An arginine on a β-strand of the target gave this site its character: a positive charge beside a patch of aromatic and aliphatic side chains, bordered by loops. The target was dTDP-4-dehydrorhamnose 3,5-epimerase from Gammaproteobacteria, and the binder was a nanobody. All structures and binding effects described here were computed, and none was measured.

Target sequence: MKILETSLPGCLLLSQTQYRDQRGYFQELYVQQRYEELGITEALVQDNLSHSTRGVIRGMHFQRQQPQGKLVTVLQGRIYDVMVDIRPNSPTYGQWQGIILSADNPQQLWIPAGFAHGFQALDSTNLVFYKTSSYYNPSDEGVFQPFDPKLNISWPLQDAILSEKDSQAPNADW

Starting nanobody: QVQLVESGGGLVQAGGSLRLSCAASGSISNIIAMGWYRQAPGKQRELVAAIFDDGGTIYADSVKGRFTLSRDNAKNTVYLQMNSLKPEDTAVYYCNVFIRPHYWGQGTQVTVSS

Predicted starting complex, target first:
Amino acid sequence: MKILETSLPGCLLLSQTQYRDQRGYFQELYVQQRYEELGITEALVQDNLSHSTRGVIRGMHFQRQQPQGKLVTVLQGRIYDVMVDIRPNSPTYGQWQGIILSADNPQQLWIPAGFAHGFQALDSTNLVFYKTSSYYNPSDEGVFQPFDPKLNISWPLQDAILSEKDSQAPNADW
Amino acid sequence: QVQLVESGGGLVQAGGSLRLSCAASGSISNIIAMGWYRQAPGKQRELVAAIFDDGGTIYADSVKGRFTLSRDNAKNTVYLQMNSLKPEDTAVYYCNVFIRPHYWGQGTQVTVSS
Repeated sequence: MKILETSLPGCLLLSQTQYRDQRGYFQELYVQQRYEELGITEALVQDNLSHSTRGVIRGMHFQRQQPQGKLVTVLQGRIYDVMVDIRPNSPTYGQWQGIILSADNPQQLWIPAGFAHGFQALDSTNLVFYKTSSYYNPSDEGVFQPFDPKLNISWPLQDAILSEKDSQAPNADW
Repeated sequence: QVQLVESGGGLVQAGGSLRLSCAASGSISNIIAMGWYRQAPGKQRELVAAIFDDGGTIYADSVKGRFTLSRDNAKNTVYLQMNSLKPEDTAVYYCNVFIRPHYWGQGTQVTVSS
């Protein structure tokens, strides 16, 4: 397992090892002690799975009082995963980066608490598995437009499909 | 600045083949995706095919099995091989390069006659 650089301090791109033989492959998704040694020290208390068809954008999401670190893995398909630094005192506050994550080139993205998160699904079928450092709380959820003109996030596919909540989200207020 | 040079369109009978090419030059480090969109008269521009920086490809359902997208990394050129063409494939085909904003070619007309 290798750490690959990101442009946003605290975010880690992790190269995963697949152990292949004639039967297929084995891959570890999370090993607490090893990940703590890499600097992922928060307890990861909730596991989520989403299924998205091509073009679906989910985001931009965060929690206000109980912010979430997220360890993101693509189990099937391909996504463009976007992280936005919303930590008020960060040198990269208000900046974003997008990264291709896929099952075919297995990598994980660690997004610490204090970031907003979204992705665009790129394959016909996409299974995104992620672990969070705090429980989902719908009354604590913050959202902002994936198309916020100040952030100016570019998405790889023009034909975006969003939920009503995400499509009607306000622009970022910061 | 990014420059896109498209070629290969034209008129062809149904069942025929065409090969489109798009060569990218200029400030083209860090290309995330390359591919093609098309726009038929009176319709919205739709994805045809794209290839990503991890080597993966995607196709619109309407062209899957008939069109093949390939990339020559040394030339930063993407090719769309279009086989078994149908009149429904008639459109202007636009090359697209995604680095962080999208860059678009001027469009290449493909006309498939019955």

Numbering runs sequentially along each chain, without an antibody numbering scheme. At the start, the binder's CDR2 met that arginine, Arg78, while CDR1 rested on target Tyr80 and Ile100, and CDR3 lay along target Trp96 and the loop from Ser154 to Gln158. Each mutant was compared with the parent sequence, meaning the best design up to that point.

## Mutant 1, in CDR3

Replacing binder Phe98 with Leu strengthened predicted binding. The phenyl ring had lain against target Tyr80, Ser154, Trp155 and Pro156, whereas the smaller leucine reached only Pro156. Binder Arg100 also lost its backbone hydrogen bond to target Ser154. These losses did not explain the improvement, but Leu98 was carried forward.

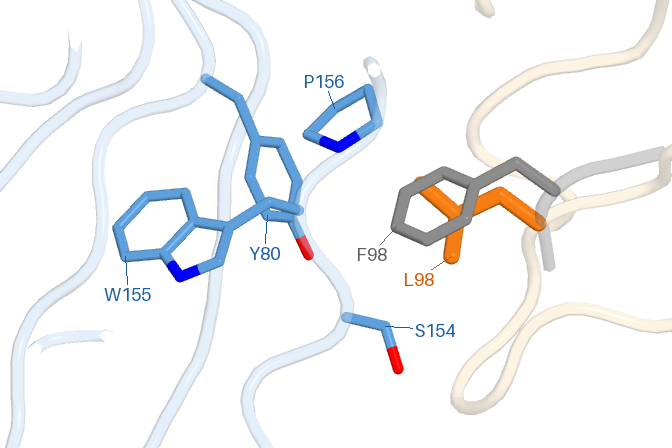
Binder Phe98 to Leu near target Tyr80, Trp155 and Pro156, with the old side chain gray, the new one orange and target residues blue. In every panel, a dashed line is a polar contact in that particular model; the text follows the consensus of the predictions, so the two can differ.

## Mutant 2, in CDR1

The predicted affinity of the binder's Ile32 to Val mutant sank below that of the parent sequence. Both side chains touched target Tyr80 and Ile100. Valine is one carbon shorter, so it may have covered this hydrophobic patch less completely. Ile32 stayed.

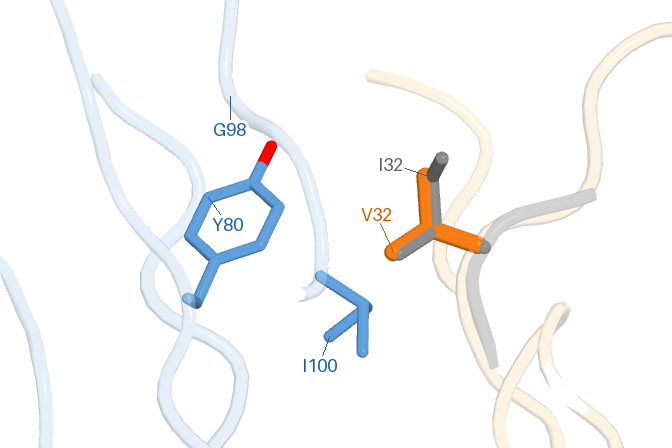
Binder Ile32 to Val, with target Tyr80, Gly98 and Ile100.

## Mutant 3, in CDR2 and CDR3

Following Gly56 to His and Arg100 to Ala, the binder was predicted to bind far more weakly. No reliable placement on the target emerged. In the parent sequence, Gly56 had grazed target Arg78, while Arg100 had lain against target Trp96 and hydrogen-bonded to its backbone. Alanine lacks that reach and histidine adds bulk, but the pair could not be separated, and both were dropped.

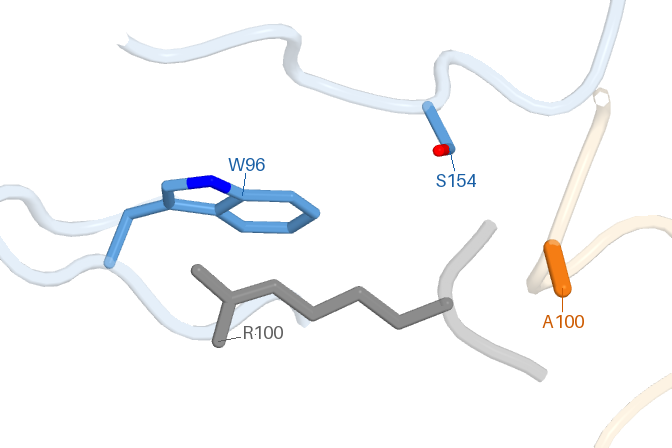
Binder Arg100 to Ala, laid onto the parent's pose, with target Trp96 and Ser154.

## Mutant 4, in CDR3

With binder Arg100 changed to Leu alone, predicted binding was far weaker than for the parent sequence. The complex had no dependable structure. Leucine offers a hydrophobic surface but no side-chain hydrogen-bond donor, which suggested that target Trp96 called for arginine's length and polar tip. Arg100 was retained.

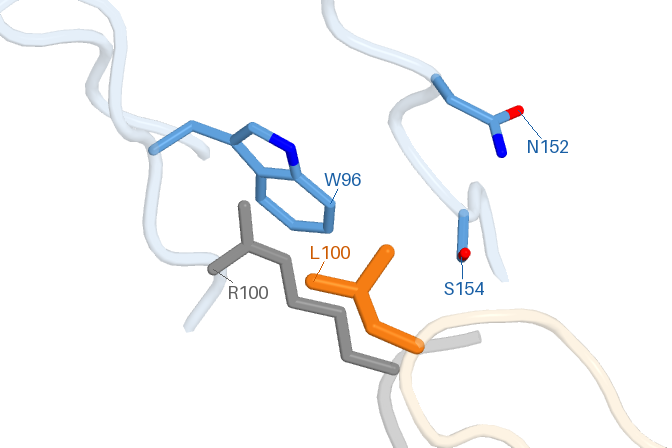
Binder Arg100 to Leu, laid onto the parent's pose, with target Trp96, Asn152 and Ser154.

## Mutant 5, in CDR3

The consequence of binder Pro101 to Lys was stronger predicted binding. Both residues only brushed target Ser154. However, binder Arg100 regained its backbone hydrogen bond to Ser154, while framework Tyr37 lost its bond to the backbone of target Gln158. Removing proline's rigid ring may have let CDR3 settle more comfortably. Lys101 joined Leu98 in the parent sequence.

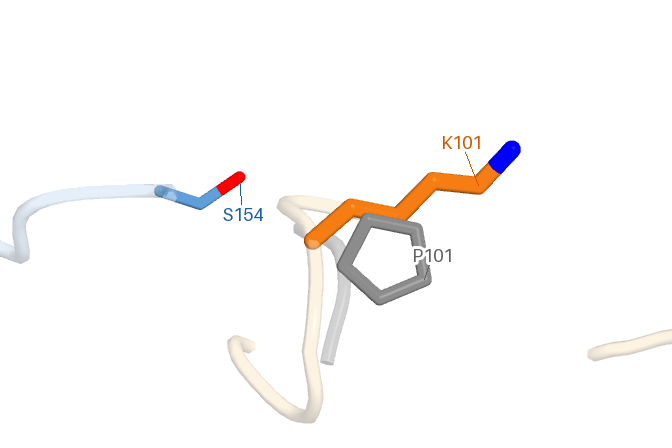
Binder Pro101 to Lys, with target Ser154.

## Mutant 6, in CDR3

Binder Leu98 to Glu sent the predicted affinity far below that of the parent sequence. Leucine had rested on target Pro156, but the glutamate mutant could not be placed with confidence. Burying a carboxylate among largely nonpolar neighbours would cost its hydration, a likely reason for the loss. Leu98 remained.

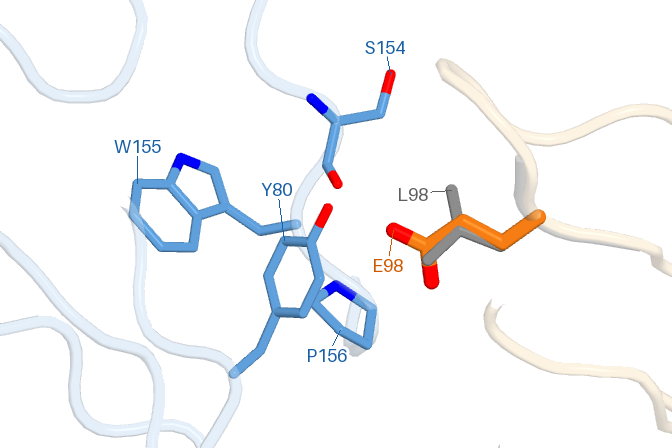
Binder Leu98 to Glu, laid onto the parent's pose, with target Tyr80, Trp155 and Pro156.

## Mutant 7, in CDR3

Following His102 to Arg, the binder was expected to hold the target much more weakly. Histidine had packed against target Pro156 and hydrogen-bonded to Gln158 and the Trp155 backbone. Arginine bonded to the Trp155 and Pro156 backbones, but its packing moved to Leu157 and Gln158.

Elsewhere, binder Tyr37 recovered its bond to target Gln158, but binder Ile32 left target Ile100 and binder Asp54 lost its bond to target Ser102. The longer side chain may have shifted the whole nanobody. His102 stayed.

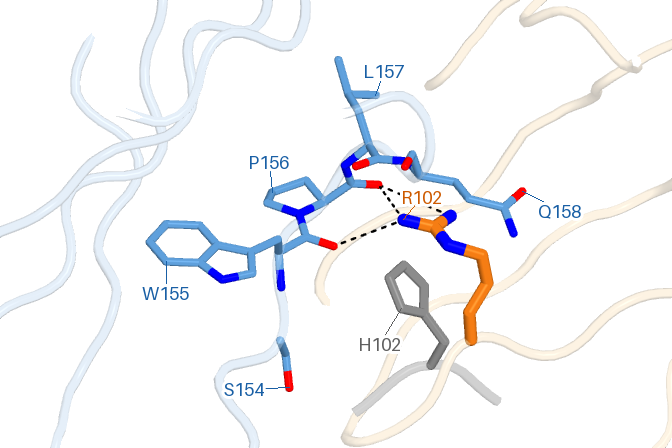
Binder His102 to Arg, with the target loop from Ser154 to Gln158.

## Mutant 8, in CDR2 and CDR3

With binder Phe52 to Tyr and Leu98 to Pro in place, computed binding was far weaker, and no trustworthy pose remained. Phe52 had nestled against target Arg78, Ile100 and Leu122, and Leu98 against target Pro156. A hydroxyl might have crowded the first position, or proline might have distorted the backbone at the second. Neither was tested alone, and neither was kept.

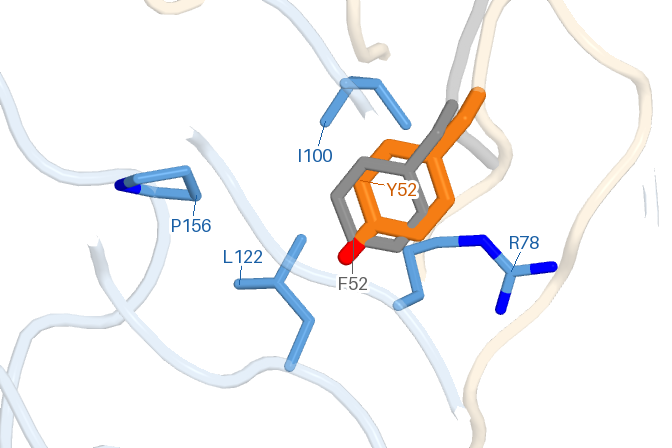
Binder Phe52 to Tyr, laid onto the parent's pose, with target Arg78, Ile100 and Leu122.

## Mutant 9, in CDR3

Replacing binder His102 with Pro greatly weakened predicted binding. Histidine's contacts with target Trp155, Pro156 and Gln158 vanished, and proline made no lasting contact of its own. It cannot donate a hydrogen bond, which probably mattered beside this loop's backbone. Binder Tyr37 regained its bond to the Gln158 backbone, yet the mutant was set aside.

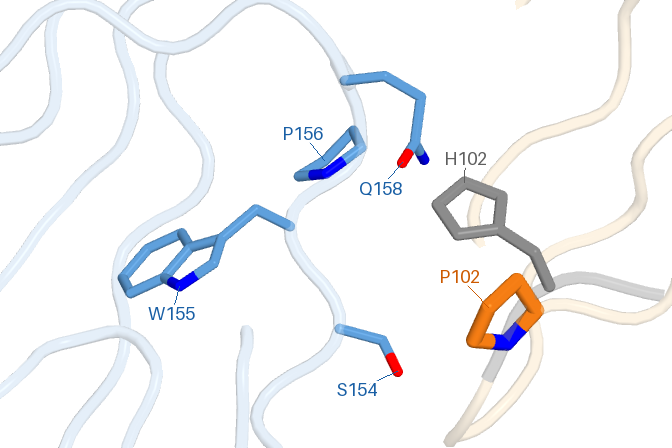
Binder His102 to Pro, with target Trp155, Pro156 and Gln158.

## Mutant 10, in CDR2 and CDR3

The mutant combining binder Asp53 to Ser and Leu98 to Phe rose above the parent sequence in predicted affinity. Serine, like aspartate, scarcely met target Ile100. The restored phenylalanine spread beyond target Pro156 to Tyr80, Ser154 and Trp155, and binder His102 gained a bond to the Pro156 backbone. Meanwhile, binder Tyr37 and His102 lost contacts with target Gln158, and binder Arg100 lost its bond to target Ser154.

Since leucine had earlier beaten phenylalanine, either Ser53 helped or the preference at 98 depended on its neighbours. Both replacements were carried forward, along with Lys101.

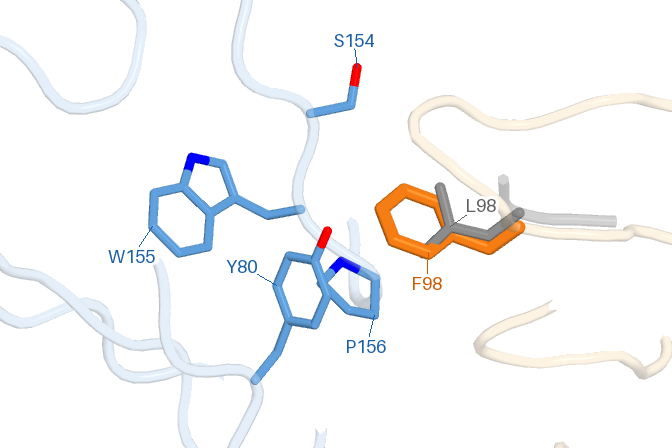
Binder Leu98 to Phe, with target Tyr80, Ser154, Trp155 and Pro156.

## Mutant 11, in CDR2

Following Ser53 to Ile, the binder was predicted to bind about as strongly as before. Isoleucine packed against target Ile100, which serine had hardly reached. The added hydrophobic contact brought no evident benefit, so Ser53 stayed.

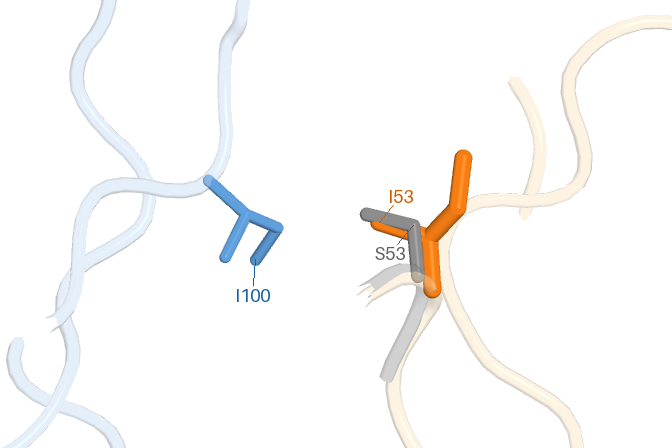
Binder Ser53 to Ile, with target Ile100.

## Mutant 12, in CDR3

With binder Lys101 changed to Tyr, predicted binding was about the same as for the parent sequence. Lysine had only skimmed target Ser154, while the ring lay against Trp96, Asn152 and Ser154. Such different residues faring alike suggested a tolerant position. Lys101 was retained.

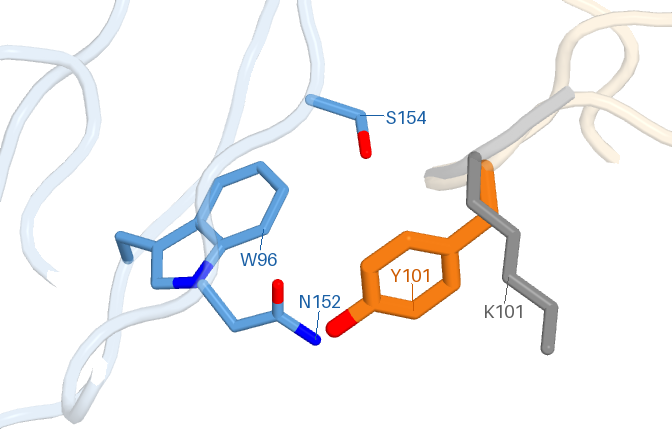
Binder Lys101 to Tyr, with target Trp96, Asn152 and Ser154.

## Mutant 13, in CDR1

The consequence of binder Ile32 to Pro was weaker predicted binding. Proline gave up target Tyr80 and only grazed target Ile100. Binder Asp54 also left Ile100, and binder His102 lost its bond to the target's Pro156 backbone. As with valine, a shorter side chain seemed to cover the patch less well. Ile32 remained.

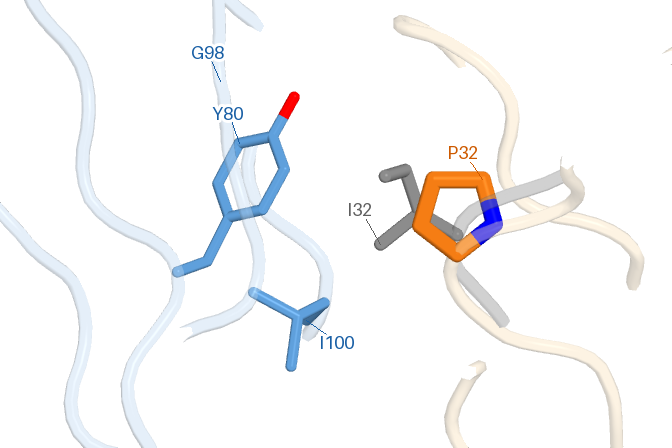
Binder Ile32 to Pro, with target Tyr80, Gly98 and Ile100.

## Mutant 14, in CDR2

The predicted affinity of the binder's Gly56 to Ile mutant fell far below that of the parent sequence. Where glycine had just brushed target Arg78, isoleucine pressed against Arg78 and Asp104. In exchange, binder Asp54 stopped packing against Arg78, and binder Ile58 left target Leu157. The added bulk apparently disturbed its neighbours, and Gly56 stayed.

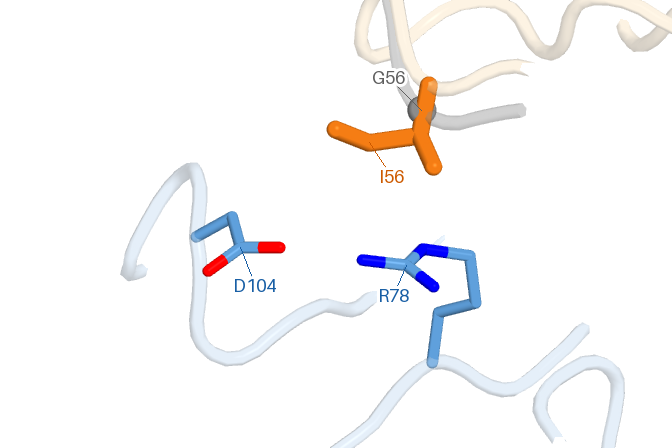
Binder Gly56 to Ile, with target Arg78 and Asp104.

## Mutant 15, in CDR2

Following Asp54 to Glu, the binder was expected to bind more weakly. Glutamate preserved the salt bridge to target Arg78, the hydrogen bond to Ser102 and the packing on Arg78 and Ile100, while adding packing on Ser102 and Asn105. Binder Ile58 reached target Asp123, but binder His102 lost its bond to the target's Pro156 backbone. The contacts gave no clear explanation, though the extra methylene may have altered the spacing. Asp54 was kept.

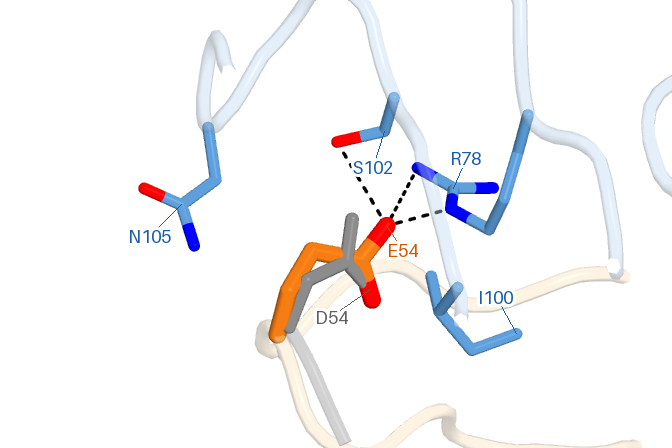
Binder Asp54 to Glu, with target Arg78, Ile100, Ser102 and Asn105.

## Mutant 16, in CDR1 and CDR3

With binder Ile32 to Trp and His102 to Ser in place, modelled binding was far weaker, with no convincing pose. Tryptophan may have been too large for isoleucine's place on target Tyr80 and Ile100. Serine may have been too short to make histidine's bonds to the target's Trp155 and Pro156 backbones. Either could have been responsible, and both were discarded.

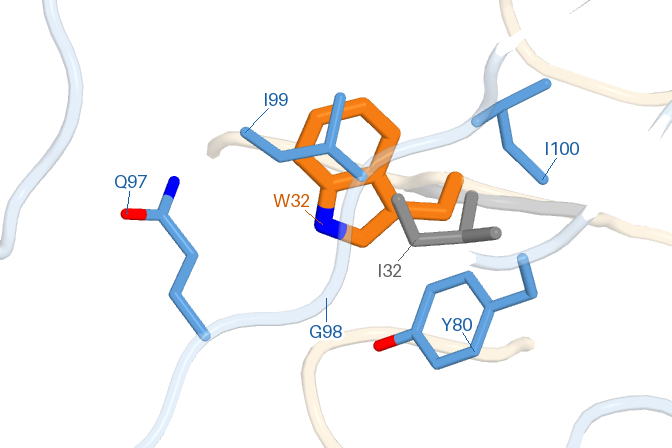
Binder Ile32 to Trp, with target Tyr80, Gly98 and Ile100.

## Mutant 17, in CDR2 and CDR3

Together, binder Gly56 to Glu and Lys101 to Tyr greatly weakened predicted binding. Glu56 formed a salt bridge with target Arg78, but binder Asp54 lost its own, along with its packing on target Arg78 and Ile100. Binder Ile58 gained target Leu122, while binder Lys64 came near the like charge of target Arg54. Tyr101 only skimmed target Asn152.

Because Tyr101 alone had been neutral, the likelier cause was Glu56 displacing Asp54. The parent sequence stood.

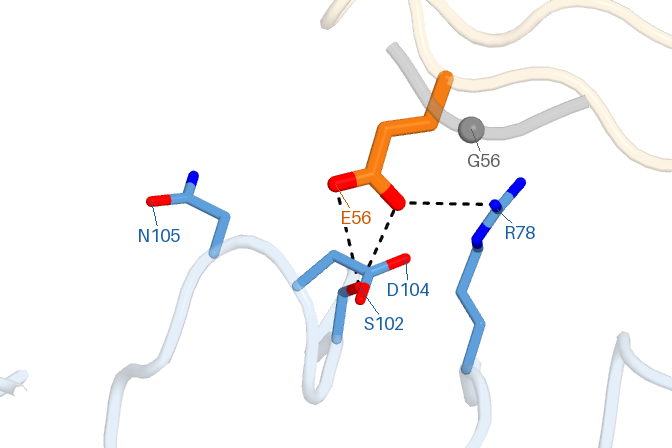
Binder Gly56 to Glu, with target Arg78, Ser102, Asp104 and Asn105.

## Mutant 18, in CDR2 and CDR3

The mutant carrying binder Asp54 to Thr and His102 to Met sank far below the parent sequence in predicted affinity. Its position on the target was uncertain. Threonine lacks the charge that had paired with target Arg78, and methionine's side chain cannot donate hydrogen bonds to the target's Trp155 and Pro156 backbones. Their separate effects were unknown, and neither was adopted.

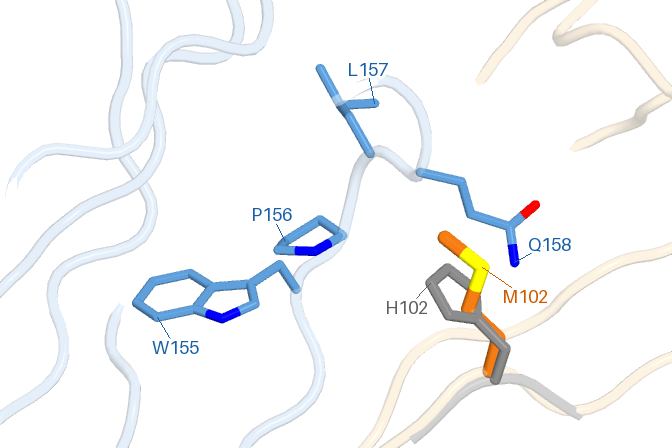
Binder His102 to Met, laid onto the parent's pose, with target Trp155, Pro156, Leu157 and Gln158.

## What the site favored

The best design was mutant 10, which differed from the start by Asp53 to Ser and Pro101 to Lys. Its predicted binding was far stronger than the starting nanobody's, and its interface was modelled with confidence.

Final nanobody: QVQLVESGGGLVQAGGSLRLSCAASGSISNIIAMGWYRQAPGKQRELVAAIFSDGGTIYADSVKGRFTLSRDNAKNTVYLQMNSLKPEDTAVYYCNVFIRKHYWGQGTQVTVSS

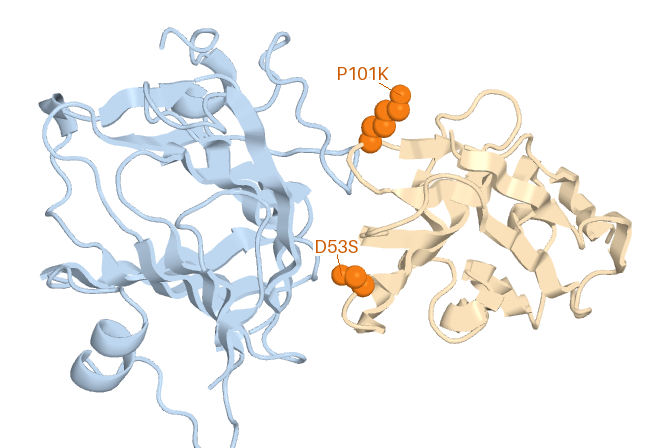
The final complex, with the target pale blue, the binder pale orange and the side chains that differ from the start as orange spheres.

On the target's strands, the predictions favored a short acid, binder Asp54, facing Arg78 and Ser102, and a medium-sized hydrophobe, binder Ile32, on Tyr80 and Ile100. Binder Phe52 and Ile58 supplied further packing, though neither was varied alone. In CDR3, the predictions favored Arg100 against target Trp96, a hydrophobic Phe or Leu at 98 against target Pro156, and His102 hydrogen-bonded to the backbone of the target's loop.

Binder positions 53 and 101 tolerated more variety, although lysine did better than proline at 101. The predictions argued against adding a side chain at binder Gly56, placing an acid at 98, shortening Ile32, lengthening Asp54, or replacing Arg100 or His102. They generally favored preserving these interactions over adding new contacts at their expense.